# A minibinder against a phage virion morphogenesis protein

The target was a bacterially encoded phage virion morphogenesis protein, possibly a single domain of it. Its binding site combined long loops, rich in arginine, with a helical patch of aromatic side chains.

Target sequence: MLHVRLQSESAVSLLETIAQRLARAEELLASAASVVAAAVERNFDEEGRPFHWAPLSSRSAAYKARRFGAGLRILERSGALRRSITTRLEAGALVASTDASYAAFHQYGTRRHPARPFLALTERDKEEAAQAVADGLTSHESPITSHGP

Starting binder, 94 residues: QKDFNYDYSYKSKESVKLLIGETPEALKEFVEKNSSKISPENKSKLESLIEKAEEIEDEPYDEDYDVPPKPTDPAYIQIQLMLLLHDILKELKQ

Modelled complex:
Amino acid sequence: MLHVRLQSESAVSLLETIAQRLARAEELLASAASVVAAAVERNFDEEGRPFHWAPLSSRSAAYKARRFGAGLRILERSGALRRSITTRLEAGALVASTDASYAAFHQYGTRRHPARPFLALTERDKEEAAQAVADGLTSHESPITSHGP
Amino acid sequence: QKDFNYDYSYKSKESVKLLIGETPEALKEFVEKNSSKISPENKSKLESLIEKAEEIEDEPYDEDYDVPPKPTDPAYIQIQLMLLLHDILKELKQ
């Protein structure tokens, strides 16, 4: 006796299609996430982009040099802030975030010190992320291996 | 599903803008104006933090930390205020 559960097979096929599309979307978002992560790293390396962050006050710079050593970049002592940044897919968006309790003070500034945004993308960064997605889509349309008759 | 023209976003907290430019006096006024809308627990915490902020108003301020400040550092009070104000703003929007 042959018994076929059409609805059960249709549900499995739909789930496989959804899983395939989710895996592809994750691959494309992973490429874009890499561009975003690199952009954040460059913000720390260049001490702000597209505009340099305000320099530390003379008092803060002297304190930092005395306690932690000369030659450190702004917002860098141990590197804990830059290492705390993660990127994830959330509700239809790629989100760069940090759970460091003090991060918002640097990102937005306070009454007592200027903003030094590190979670920021330039227009060029946004274009690169979009291009990474676009390149992934077109690369799947051109099989490399060919087979003559 | 997602489009290949996917927009990217940053996580942010609106409480930072409330904290910018606020003095202990301004925060006391905020508590007075919104007293009935703030939970008793959050009101008590905020009043305690405002008192501590008054005690440290003139203390030196380190602006370049990349680890949580110690509870004895003046910056700790400011961070606690920002986090609590974020929670209170969420209460007021409900």

The binder laid a loop spanning positions 59 to 68 across the site, while its first and fourth helices rested near target F105. Each candidate was compared with the working design, the best one so far. Every structure and every effect on binding came from computation, and none was measured.

## The central loop and its flanking helices

The first candidate changed P to V at position 60, a binder loop residue that only grazed target R59. Predicted binding was reduced, and the valine could not be placed with confidence. Proline restricts the backbone, so it may have helped to shape the loop.

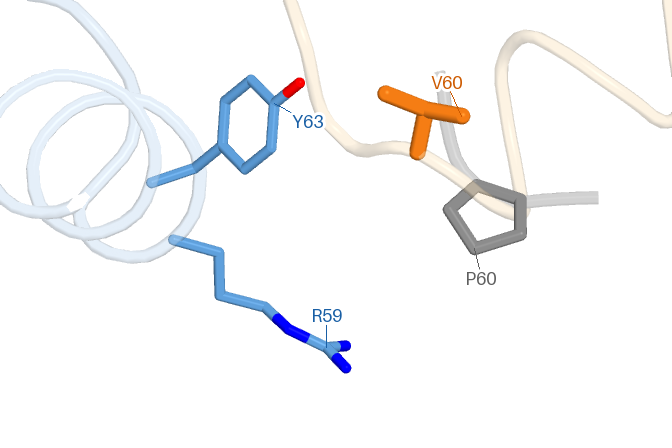
P to V at position 60 near target R59 and Y63, with the old side chain in gray, the new in orange and target residues in blue. Only one of the repeated predictions is pictured each time, with dashes for its possible hydrogen bonds; the discussion ignores those that don't recur across predictions.

In the first helix, K to M at position 17 replaced a lysine with no stable target contact. Predicted binding improved greatly, and this became the working design. The methionine had no stable contact either, and binder I79 lost touch with target S101, so the contacts left the gain unexplained.

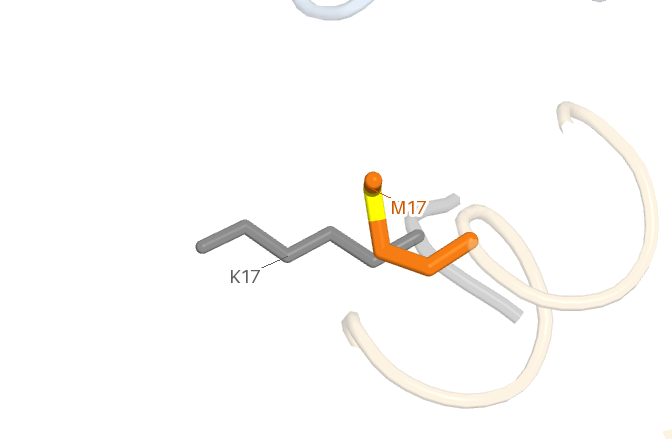
K to M at position 17, with no target residue near enough to be drawn.

The mutation E to K at position 57, in the third helix, removed a glutamate that formed a salt bridge with target R111. It reduced predicted binding. The lysine made only a backbone hydrogen bond to target R112, and its positive charge was probably ill suited to these two arginines.

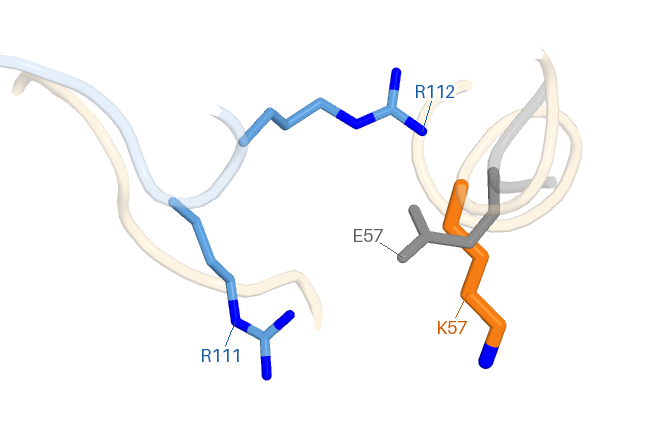
E to K at position 57, with target R111 and R112.

## The amino-terminal segment

F to L at position 4 altered a binder loop residue that lay against target L121 and K126. Predicted binding was essentially unchanged, and the working design kept phenylalanine. Leucine packed against target V36, L94 and L121, suggesting that either hydrophobic side chain could find partners here.

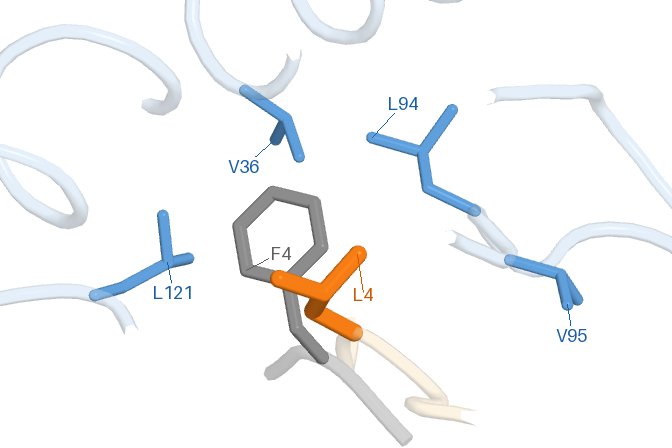
F to L at position 4 with target V36, L94, V95 and L121, the old binder superimposed on the new pose.

## The loop beside target R77

Binder D62 formed a salt bridge with target R77, and the next candidate changed D to P at position 62. A large reduction in predicted binding followed, with no reliable pose. Proline removed both the charge and a backbone NH while stiffening the chain, and any of these could have mattered.

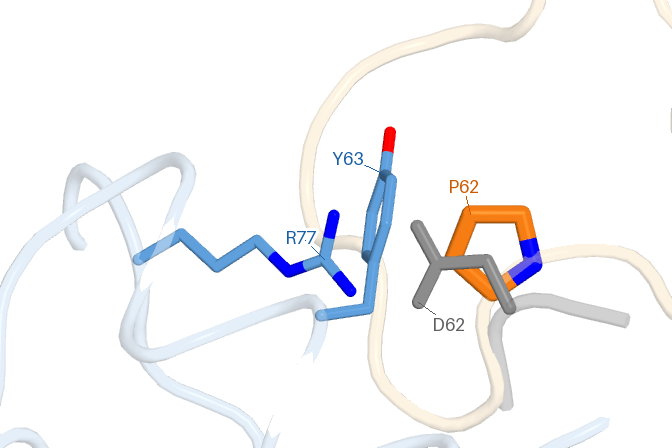
D to P at position 62, with target Y63 and R77.

## The first helix and the segment before it

One candidate combined Y to H at position 6 with V to I at position 16. The tyrosine had hydrogen-bonded to the backbone of target L119, and the valine had packed against target Y108. Together the mutations reduced predicted binding. Neither new residue held a stable contact, but their separate effects could not be told apart.

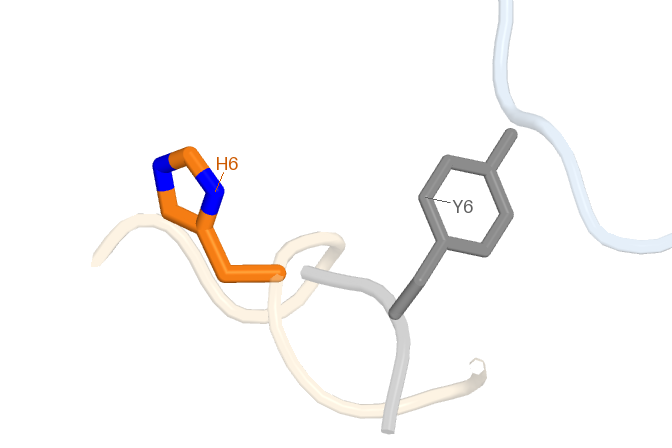
Y to H at position 6, the old binder superimposed on the new pose, with no target residue near enough to be drawn.

## The middle of the loop

D to A at position 64 shortened a well-connected binder side chain. The aspartate had formed salt bridges with target K64 and R77, packed against L56 and K64, and hydrogen-bonded to the L75 backbone, while its own backbone bonded to R77. Predicted binding was sharply reduced, and the resulting pose was uncertain. A methyl group can neither pair with a charge nor accept a hydrogen bond, which probably explained the loss.

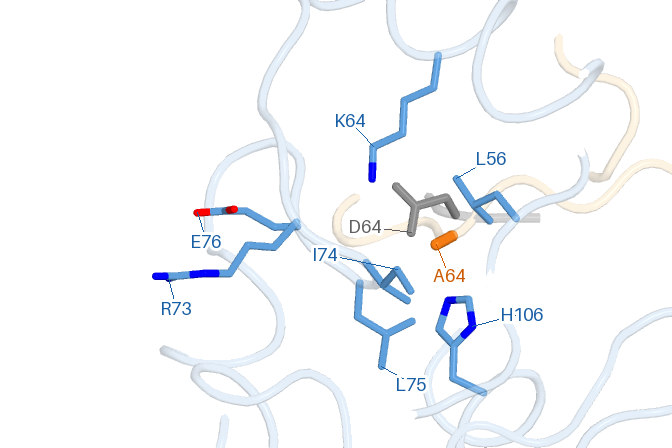
D to A at position 64, with target residues including L56, K64 and L75.

## The end of the first helix

Binder I20 rested on target Y108 and G109. With I to M at position 20, predicted binding was reduced. Methionine lay against target F105 instead, while binder F4 gained contacts with target A32 and A130, and binder N5 formed a backbone hydrogen bond with target L94. These additions did not compensate, perhaps because a longer, unbranched side chain fitted position 20 less well.

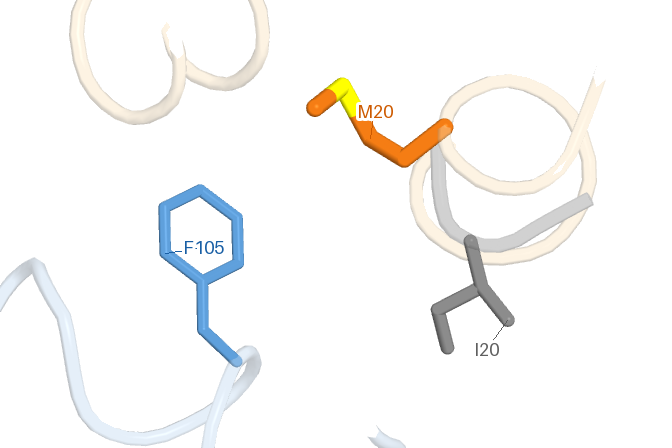
I to M at position 20 with target F105, the old binder superimposed on the new pose.

## The loop and the target's arginines

I to E at position 56 came together with D to K at position 66. The isoleucine, in the third helix, had only brushed target R112. The aspartate had hydrogen-bonded to the target backbone from R77 through A80 and to the S78 side chain. The pair greatly reduced predicted binding and left no trustworthy pose. Lysine cannot replace a carboxylate as an acceptor for a run of backbone NH groups, making position 66 the likelier cause, although neither mutation was tried alone.

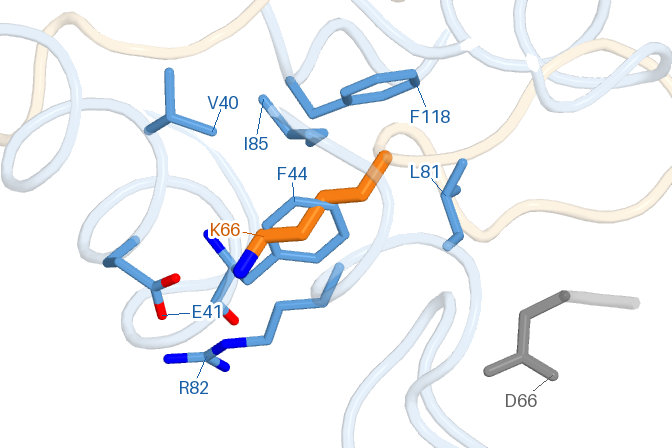
D to K at position 66, the variant superimposed on the earlier pose, with target residues including F44, L81, R82 and I85.

E to A at position 63 removed another binder carboxylate. This one had formed a salt bridge with target R116, hydrogen-bonded to S57 and S60, and packed against L56, S60 and H113. Predicted binding was much reduced, and no dependable pose emerged. The loop had probably lost a polar anchor.

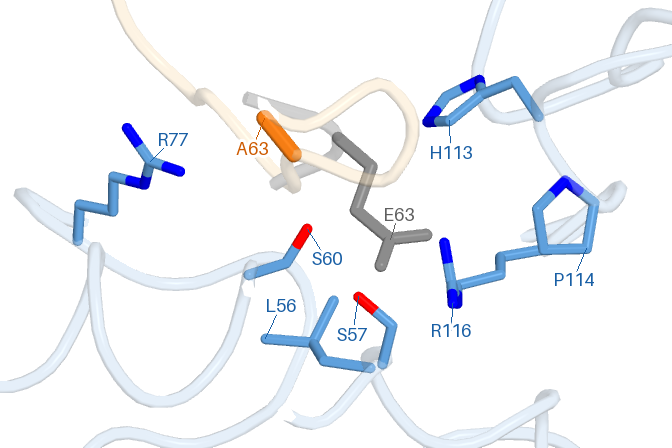
E to A at position 63, with target residues including S57, S60, H113 and R116.

Binder Y61 lay against target R112 and H113. Changing Y to L at position 61 left predicted binding about the same, and the tyrosine stayed. Leucine still packed against R112, so an aromatic ring appeared dispensable here.

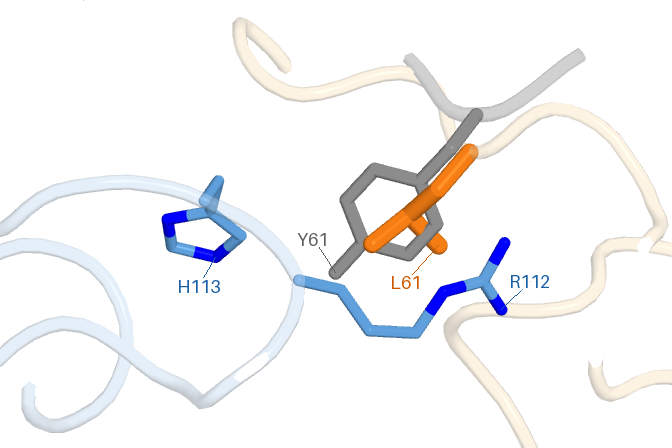
Y to L at position 61, with target R112 and H113.

E to R at position 63 reversed the charge of the glutamate that joined target S57, S60 and R116. The result was a large reduction in predicted binding. The pose shifted, and the arginine only skimmed target S60, Y63, R77 and H106. Binder D62 left target R77 for R116 and S60, binder E57 lost its salt bridge to target R111, and binder Y61 left target H113. Repulsion from nearby arginines plausibly displaced the loop.

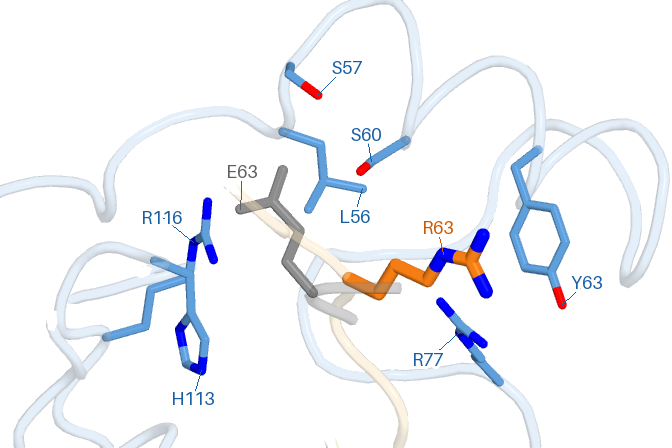
E to R at position 63, with target residues including S60, Y63, R77 and R116.

## The loop and the fourth helix

Another candidate paired E to D at position 63 with I to L at position 79. The glutamate had linked target R116 with the two serines, and the isoleucine had packed against target Y102 and F105. Predicted binding improved, and both mutations entered the working design.

Aspartate gave up the serine bonds but kept the R116 salt bridge, packed against target H113 and P114, and made backbone hydrogen bonds to H113 and R116. Leucine lay against target S101 and F105. Binder D64 and Y65 also gained packing against target R77 and H113, respectively. Neither mutation could be credited alone, but the three substitutions at position 63 together suggested that negative charge mattered more than reach.

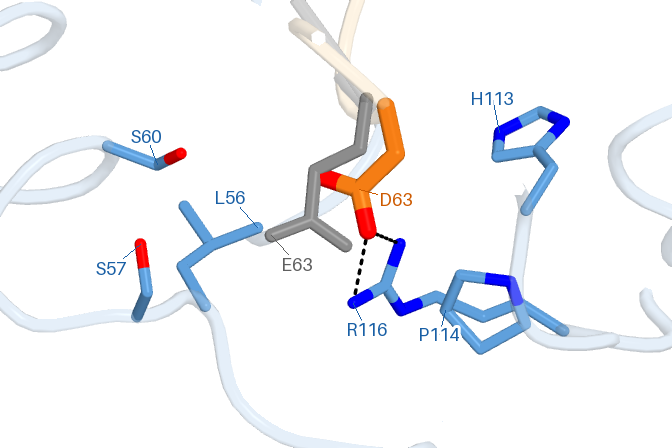
E to D at position 63, with target residues including H113, P114 and R116.

P to Y at position 74 and A to V at position 75 enlarged two fourth-helix residues that lightly touched target R112 and F105, respectively. This combination reduced predicted binding. Both new side chains packed against those partners, and binder D63 and Y65 gained hydrogen bonds to target S60 and H113. However, the pose shifted: binder I56 lost its backbone bond to target R112, and D63 lost its backbone bond to H113 and its packing against P114. The added bulk may have pushed the binder out of register.

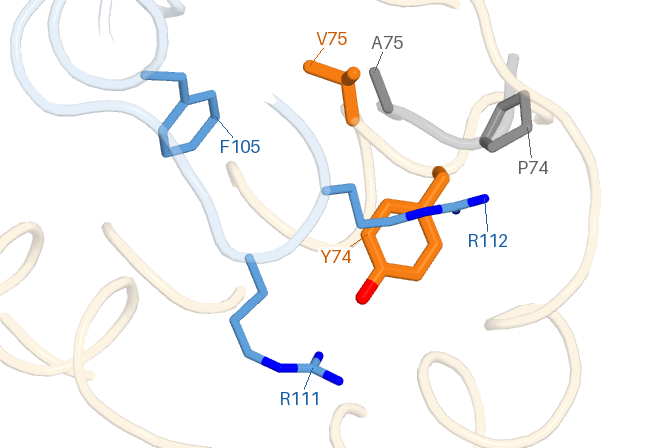
P to Y at position 74 and A to V at position 75, with target F105, R111 and R112.

## The first and third helices

I to V at position 20 was combined with I to Q at position 56. In the working design, I20 now packed against target F105 and T110, and the backbone of I56 bonded to target R112. Predicted binding was improved, and both mutations were retained. Valine kept the F105 contact and glutamine the backbone bond. The pose shifted, costing binder D63 its backbone bond to target H113 and binder Q78 a hydrogen bond to target T110. The contacts did not explain the gain or show which mutation supplied it.

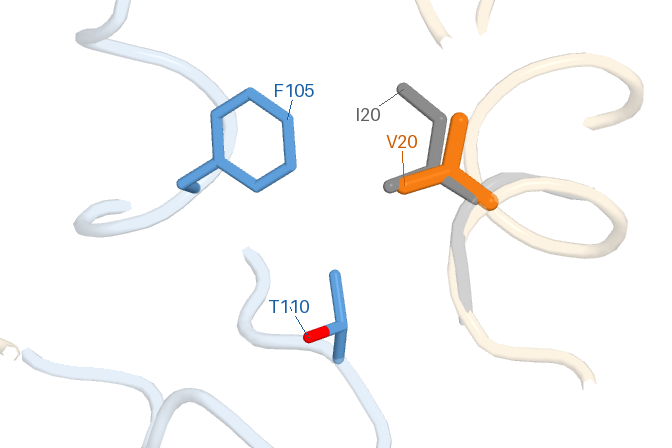
I to V at position 20, with target F105 and T110.

## The whole interface

That candidate was the best overall, carrying M17, V20, Q56, D63 and L79. Its predicted binding was greatly improved over the start, and its interface was modelled with confidence. Binder M17 now packed against target A104, F105 and Y108.

Final binder sequence: QKDFNYDYSYKSKESVMLLVGETPEALKEFVEKNSSKISPENKSKLESLIEKAEEQEDEPYDDDYDVPPKPTDPAYIQLQLMLLLHDILKELKQ

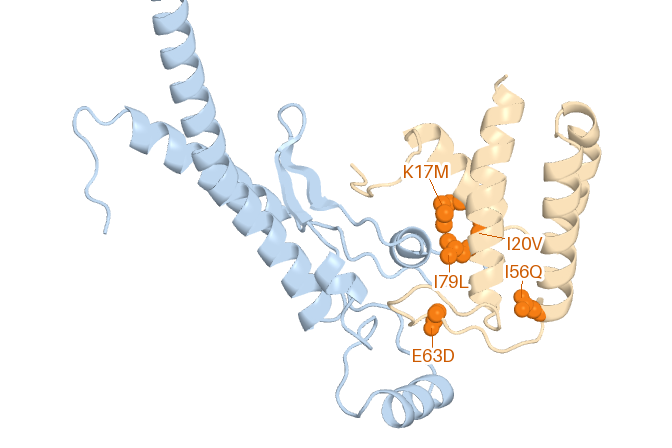
The final complex, with the target in pale blue, the binder in pale orange and side chains that differ from the start as orange spheres.

Above all, the predictions favored an acidic binder surface matched to the target's positive charges and backbone NH groups. Binder E57 paired with target R111, D62 with R77, D63 with R116, and D64 with K64 and R77, while D66 engaged the backbone from R77 to A80. They also favored moderately sized hydrophobic side chains around target F105, supplied by binder M17, V20, L79 and M82, with binder Y65 and P68 against target Y102. Positions 4 and 61 tolerated leucine in place of an aromatic ring.

The changes to avoid, by the same predictions, were removing or reversing those negative charges, replacing P60 with valine, placing methionine at position 20, combining H6 with I16, and enlarging positions 74 and 75 together.